Target, a thioesterase domain-containing protein from Betaproteobacteria: MTNKVQLNVETQLANLGEELNVPFLKLLGVRLITAEMGKGEILLALKPEHTNTWDVAHGGVLLTLMDVAMAVAARSSDPGDRSVVTVEMKNNFMQAANGILRVKADTVRRTATMAFCEAKLYNDQGEICCMSTGTFQFIKRLASKNADGERVINEDSRQQK

Starting design, a 63-residue minibinder: SELYDEIQDIAAELIRLKSRLSDEEYKEAYRDVGEVAKIAGDDPARSRELRDRVKEVVEEAKQ

Folding the sequences together gives this model.
């Protein structure tokens, strides 16, 4: 019989990987580094199509990276492996970003229904380029339809994040 | 674009293997990964040279 605590952790990591397997994040090429104990880290090698006319990261790309990293952190804080939706976020763009970008996010506090997160984005020189805070709402994992048309919860990539 | 995807995967793997490297080995390899991403469009030959160097570091750390 599988240990429920261990299976939940392994399933949570797999579900987080599937949430990053969505068309928009695949288009960007985001990679998950870690997701555990309320922390999350993601990575992006900046491509030319991610840049503005000055060959640095487009602000929208940076915002997306901060949002995803905090969502991953929030989900990794939840023993129940619920989904999250972004309620609000604020980002400070502190300097231009290029090269290999890393975002490290932490869940600062959670309640029964909410997670409050922060994140920092670093360039490959270790300099901070962005700082964010964000508020996330826990929701039940999104259901999908089975062959009979009934909504069921599953462990695969049918969640928003 | 193949080089960007590859160096991104190498970078992720290097981060995961950090504990198997000295601080100096890690910093040097990670700097090289970043340089590849920055110069890929301007100096493809140098980019591939750096990529290959970091790949060797990663493969040795796995053993």
């Amino acid at each position: 019989m599988t240990n429920k605590v261990q299976l939940n952790v392994e399933t949570q990591l797999a579900n987080l990987g599937e949430e990053l397997n969505v068309p928009f994040l695949k288009l960007l090429g985001v990679r998950l580094i870690t997701a555990e104990m309320g922390k999350g880290e993601i990575l992006l090698a900046l491509k030319p199509e991610h840049t503005n006319t000055w060959d640095v990261a487009h602000g929208g790309v940076l915002l997306t990276l901060m949002d995803v990293a905090m969502a991953v952190a929030a989900r990794s804080s939840d023993p129940g492996d619920r989904s999250v939706v972004t309620v609000e976020m604020k980002n400070n763009f502190m300097q231009a970003a290029n090269g290999i970008l890393r975002v490290k996010a932490d869940t600062v506090r959670r309640t029964a229904t909410m997670a409050f997160c922060e994140a920092k984005l670093y360039n490959d020189q270790g300099e901070i380029c962005c700082m964010s805070t964000g508020t996330f709402q826990f929701i039940k994992r999104l259901a999908s339809k089975n062959a009979d048309g009934e909504r069921v919860i599953n462990e695969d990539s049918r969640q928003q994040k | 674009s193949e080089l960007y995807d590859e160096i991104q995967d190498i970078a992720a793997e290097l981060i995961r293997l950090k504990s198997r490297l000295s601080d100096e080995e890690y910093k040097e390899a990670y700097r090289d990964v970043g340089e590849v991403a920055k110069i890929a469009g301007d100096d493809p030959a140098r980019s591939r040279e750096l990529r290959d160097r970091v790949k060797e570091v990663v493969e040795e750390a796995k053993q």

The site lay across the target's strands and neighbouring loops, mixing nonpolar residues such as Ile33, Leu43 and Ile100 with the charged Arg31, Lys47, Arg102 and Asp124. The binder met it with its first two helices. Every structure here was predicted, and every outcome was inferred from those predictions rather than measured.

The first candidate changed binder Gln8 to Glu and badly underperformed the starting design in silico. From helix 1, the glutamine had hydrogen-bonded to the backbone of target Gly29 and Ala45 and rested against Arg31, Leu43 and Leu44. Glutamate has a similar shape, but it lacks the amide's hydrogen-bond donor and is costly to bury, which may be why no reliable bound arrangement emerged.

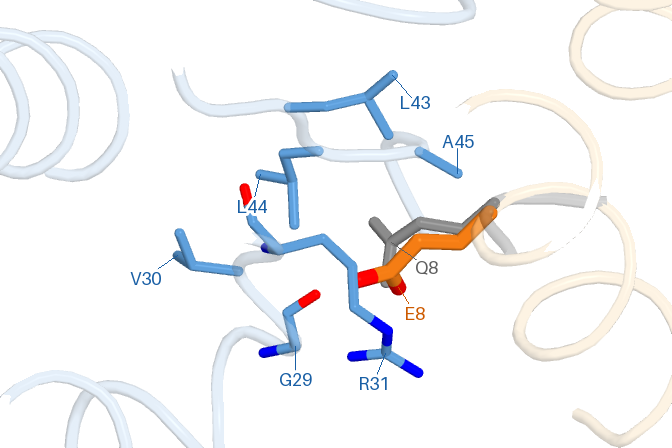
Gln8 to Glu, overlaid on the earlier pose near target Gly29, Arg31 and Ala45, with the old side chain gray, the new one orange and target residues blue. In every panel, a dashed line is a polar contact in that particular model; the description keeps to bonds found in a majority of the models.

Mutating binder Gln8 to Ala was predicted to improve binding greatly, and this candidate became the current lead. Alanine gave up the glutamine's hydrogen bonds and touched only target Arg31, while binder Asp5 gained a backbone hydrogen bond to that arginine. A small, neutral side chain probably let the helix settle more comfortably against the strand.

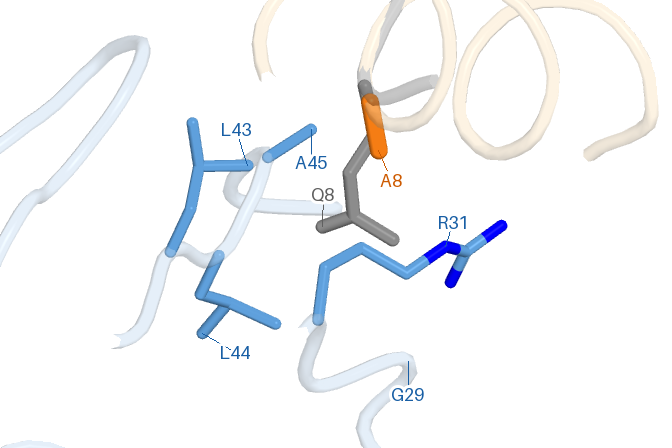
Gln8 to Ala, beside target Gly29, Arg31, Leu43 and Ala45.

With Ala8 retained, binder Glu13 to Gln left predicted binding about level, and the mutation was not kept. The glutamate, on helix 1, had lacked a consistent partner. Glutamine reached target Leu13, and binder Lys38 met target Asn98, but these additions brought no evident benefit.

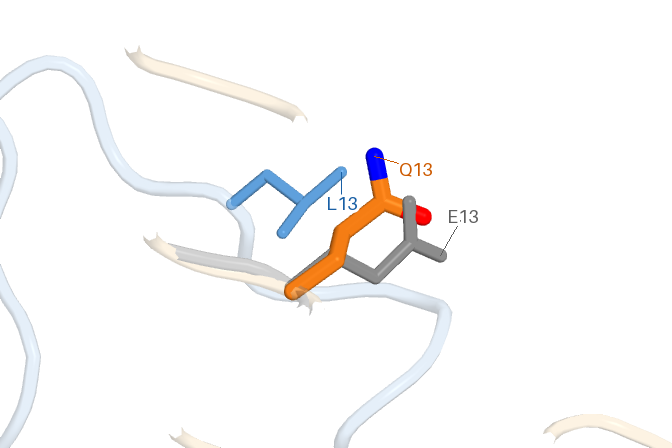
Gln in place of Glu13 near target Leu13, with the old binder overlaid on the new pose.

Changing Tyr4 to Gln, near the start of the binder's first helix, was predicted to impair binding severely. The tyrosine had lain against target Leu46, Lys47 and Pro48, and without it the binder could not be placed with confidence. A flexible amide is presumably a poor substitute for a broad ring on that surface.

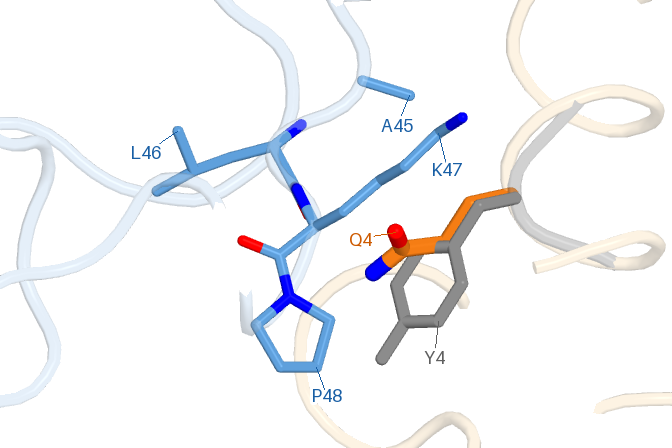
Tyr4 to Gln, overlaid on the earlier pose beside target Leu46, Lys47 and Pro48.

The candidate carrying Arg16 to Val in helix 1 outperformed the current lead in silico and replaced it. Arginine had hydrogen-bonded to the backbone of target Leu32, whereas valine nestled among Val9, Gln12, Leu13 and Leu16 on a helical stretch of the target. Binder Ala11, Ala12 and Leu17 also picked up target Ile100, Leu16 and Leu13, respectively. The compact hydrophobic side chain appeared to bring a largely nonpolar patch into the interface.

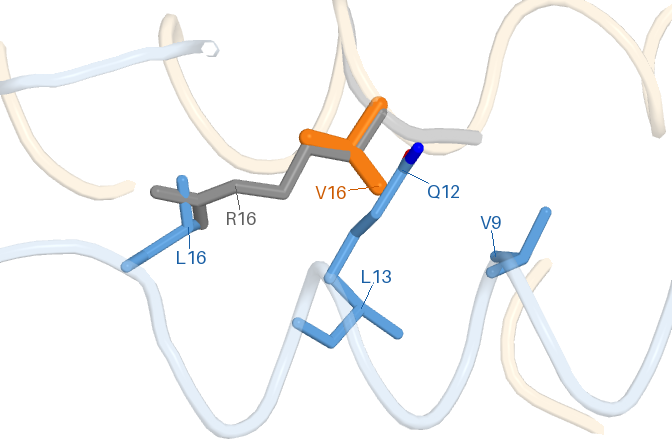
Arg16 to Val among target Val9, Gln12, Leu13 and Leu16, with the old binder overlaid on the new pose.

Against the current lead, now carrying Ala8 and Val16, binder Tyr4 to Glu underperformed by a wide margin in silico. No dependable pose remained. The likely cost was the ring's fit against target Leu46, Lys47 and Pro48, which a negative charge evidently could not replace even with a lysine nearby.

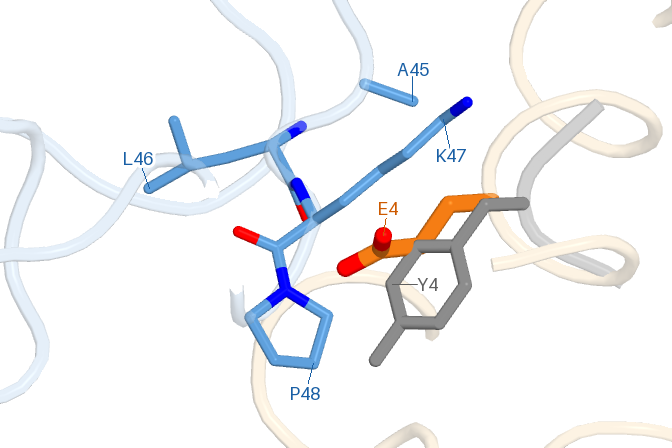
Tyr4 to Glu, overlaid on the earlier pose near target Leu46, Lys47 and Pro48.

A large loss of predicted binding followed Arg20 to Trp, farther along the binder's first helix. Arginine had leaned on target Val9 and formed a salt bridge with target Glu10. The rigid indole may have been too bulky there, although the mutant's placement was too uncertain to show this.

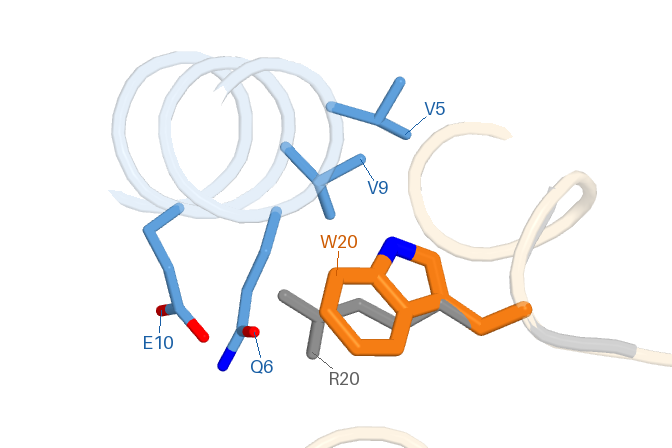
Arg20 to Trp, overlaid on the earlier pose by target Val5, Gln6, Val9 and Glu10.

Binder Ile15 to Asp, also in helix 1, was predicted to impair binding sharply. Isoleucine had fitted against target Ile33 and Arg102. Aspartate formed a salt bridge with that arginine but lost Ile33, and binder Ala11 and Ala37 parted from target Ile100 as binder Val33 met it. The new charge pair apparently could not repay the loss of hydrophobic packing.

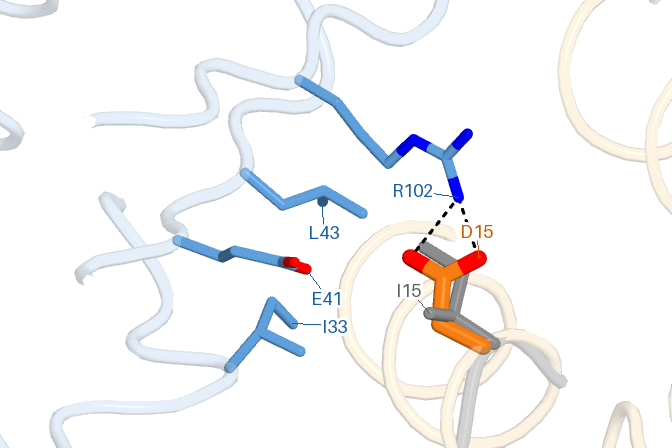
Ile15 to Asp, with target Ile33, Glu41, Leu43 and Arg102.

The candidate with Leu17 to Arg in helix 1 underperformed in silico. The side chain traded target Leu13 for Val9. Although binder Val33 gained target Ile100, binder Ala12 and Val16 both lost target Leu16, and Val16 also lost target Gln12. A long, charged residue seemed to loosen the nonpolar cluster around it.

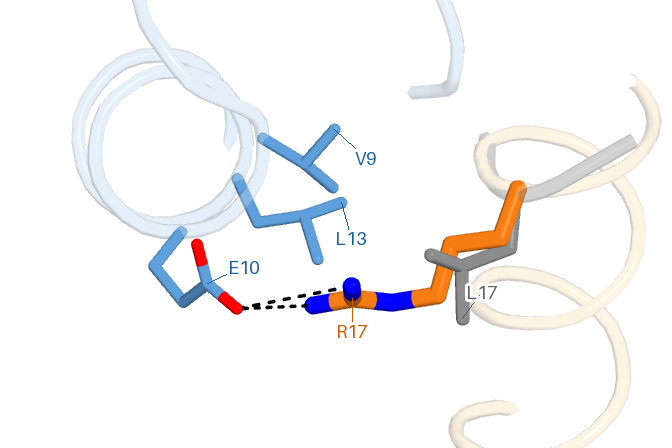
Leu17 to Arg, near target Val9, Glu10 and Leu13.

Predicted binding was essentially unchanged by binder Arg20 to Asn, so the current lead stood. Asparagine held neither target Val9 nor Glu10, and the nearby packing shifted: binder Ala12 moved from target Leu16 to Leu13, binder Leu17 reached target Val9, and binder Val16 lost target Gln12 and Leu16. Binder Glu13 also came close to the like-charged target Glu10. The salt bridge thus looked dispensable, suggesting that tryptophan's trouble had been its bulk.

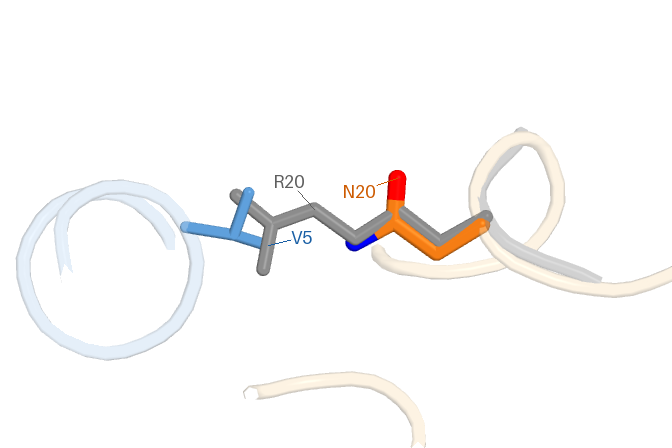
Arg20 to Asn with target Val5, the old binder overlaid on the new pose.

With Asp5 changed to Gln in helix 1, the binder underperformed heavily in silico. Aspartate had formed salt bridges with target Arg31 and Lys47, alongside its backbone hydrogen bond to Arg31. The neutral replacement yielded no trustworthy pose, consistent with a need for negative charge between these basic residues.

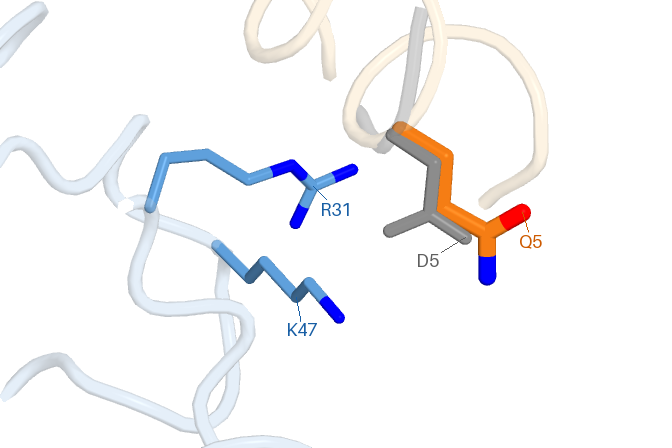
Asp5 to Gln, overlaid on the earlier pose with target Arg31 and Lys47.

On the binder's second helix, Tyr26 to Trp roughly matched the current lead in silico and was not carried forward. Either ring only grazed target Arg102, so this position was probably peripheral. Binder Asp5 lost its salt bridge to target Lys47 and binder Tyr30 left target Arg102, with no clear penalty.

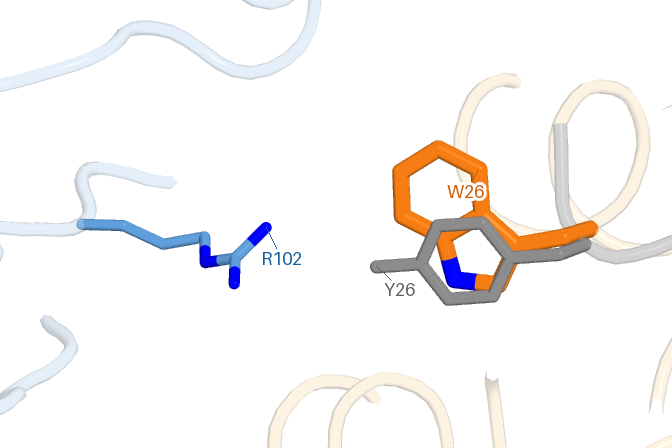
Tyr26 to Trp, beside target Arg102.

Val33 to Tyr, on the same binder helix, was predicted to impair binding. Valine had only brushed target Ile100, whereas tyrosine lay against it, as did binder Ile7. These added contacts did not explain the decline.

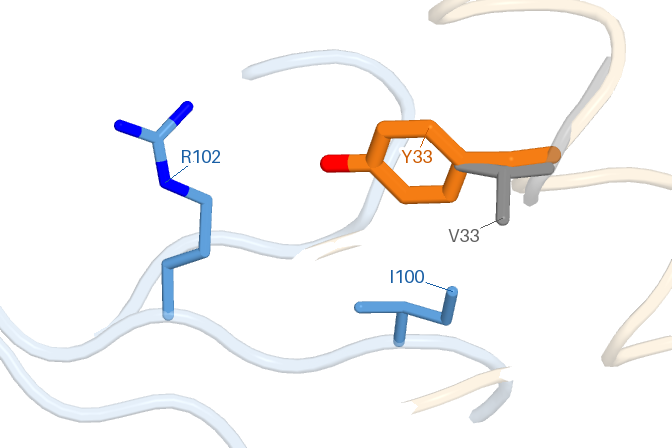
Val33 to Tyr, with target Ile100 and Arg102.

Binder Glu13 to Gln, this time alongside Ala8 and Val16, outperformed the current lead in silico and was kept. Glutamate had been lying against target Leu13 and Leu16, while glutamine touched only Leu13. Binder Val33 also replaced Ala11 against target Ile100. The same mutation had been neutral before Val16 was present, when Glu13 had no regular partner. Once this position sat against leucines, removing its charge plausibly mattered more.

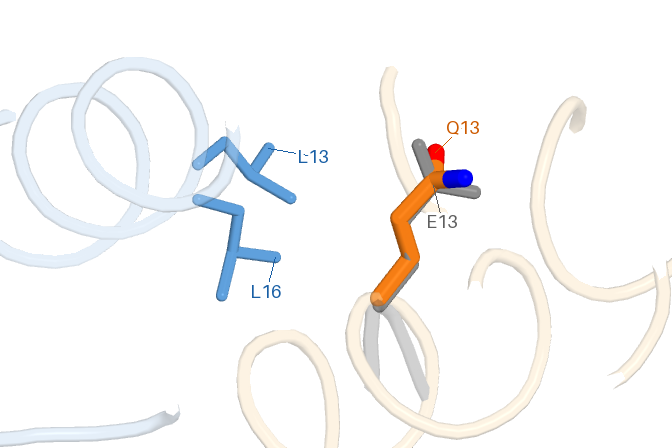
Glu13 to Gln, beside target Leu13 and Leu16.

In the current lead bearing Ala8, Gln13 and Val16, Tyr4 to Leu was predicted to impair binding greatly. Leucine left target Leu46, Lys47 and Pro48 and touched target Val5 instead. Binder Asp5 lost its salt bridge to target Arg31, and binder Ala11 and Ile15 lost target Leu43 and Ile33, respectively. Hydrophobicity alone seemed insufficient to seat this end of the helix.

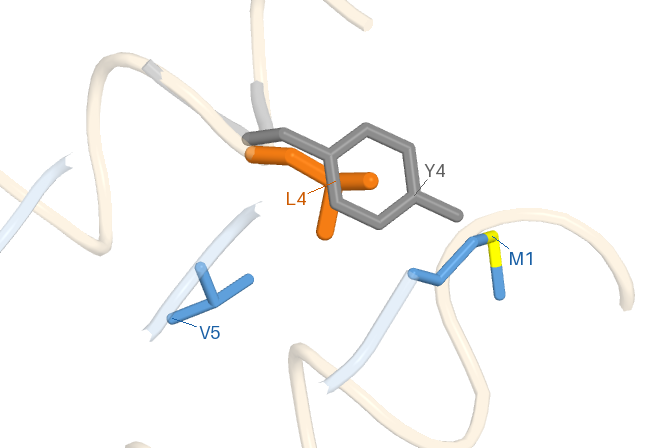
Tyr4 to Leu near target Met1 and Val5, with the old binder overlaid on the new pose.

The Asp5 to Pro candidate underperformed drastically in silico. Proline made only glancing contact with target Arg31, without the backbone hydrogen bond or the salt bridges to target Arg31 and Lys47. As with glutamine, the missing charge was a likely cause, and proline may also have distorted the helix.

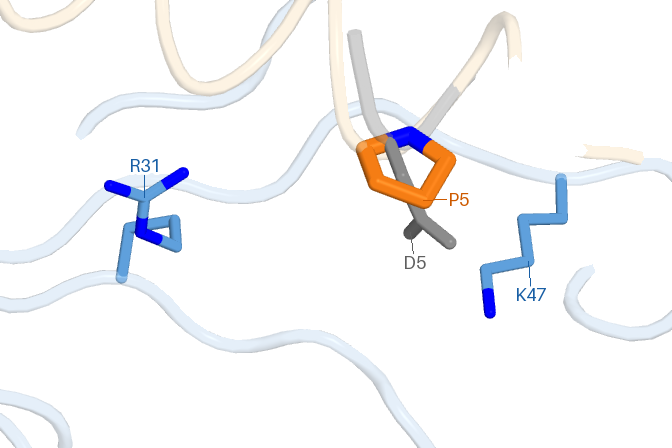
Asp5 to Pro, with target Arg31 and Lys47.

Predicted binding fell steeply with binder Ala12 to Val in helix 1. Alanine had touched only target Leu16. Valine also reached target Arg31 and Leu43, while binder Val33 lost target Ile100. The branched side chain may have crowded a tight space, and valine also favors helices less than alanine does.

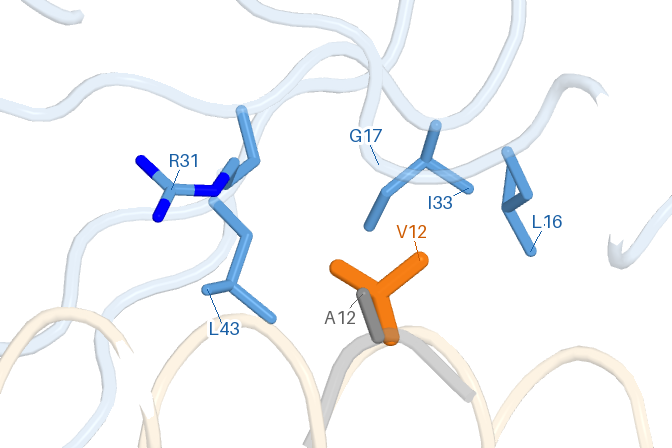
Ala12 to Val, among target Leu16, Arg31, Ile33 and Leu43.

Binder Tyr4 to Met greatly underperformed the current lead in silico. Where the ring had lain against target Leu46, Lys47 and Pro48, methionine merely skimmed Ala45, Leu46 and Lys47. Binder Ala8, Ala11 and Lys38 also lost target Arg31, Leu43 and Gly99, respectively. A flexible nonpolar chain apparently could not reproduce tyrosine's flat face.

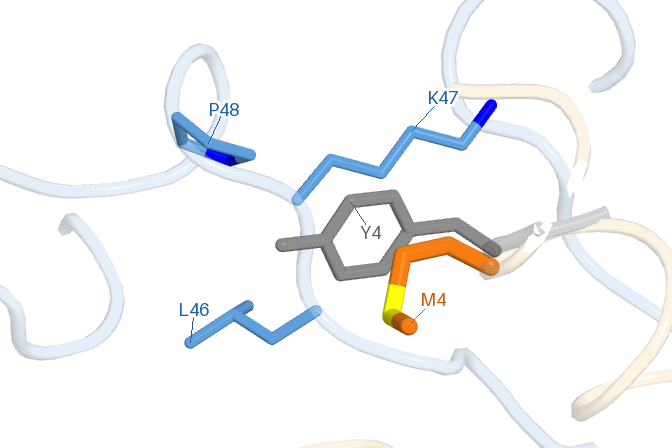
Tyr4 to Met, beside target Leu46, Lys47 and Pro48.

The best design overall combined Gln8 to Ala, Glu13 to Gln and Arg16 to Val, and it far outperformed the starting design in silico, with a confidently predicted interface. Its sequence was: SELYDEIADIAAQLIVLKSRLSDEEYKEAYRDVGEVAKIAGDDPARSRELRDRVKEVVEEAKQ

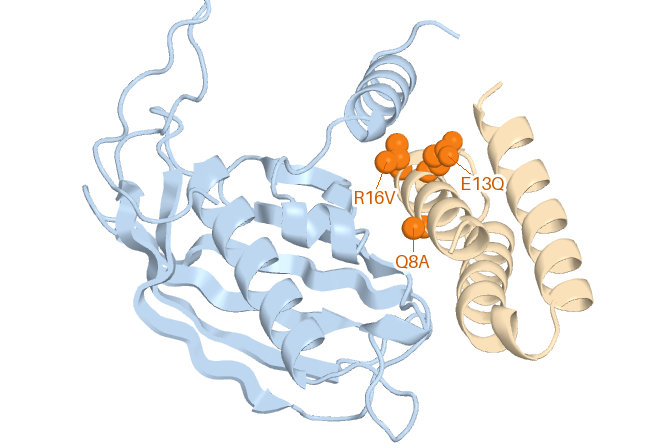
The whole final complex, with the target pale blue, the binder pale orange and side chains that differ from the start as orange spheres.

Against this target, the predictions favored an interface carried mainly by the binder's first helix. It featured tyrosine at position 4 against target Leu46, Lys47 and Pro48, an acidic residue at 5 between target Arg31 and Lys47, and a hydrophobic one at 15 against target Ile33 and Arg102. Small alanines suited binder positions 8 and 12, while nonpolar Val16 and Leu17, accompanied by neutral Gln13, suited the helical patch around target Leu13. The second helix added contacts with target Ile100 and Asp124, with valine preferred over tyrosine at binder position 33.

The predictions tolerated asparagine at binder position 20 and tryptophan at 26. They argued against removing the ring at 4 or the charge at 5, placing an acid at 8 or 15, putting arginine at 17, and adding bulk at 12, 20 or 33, even where a larger side chain touched more of the target.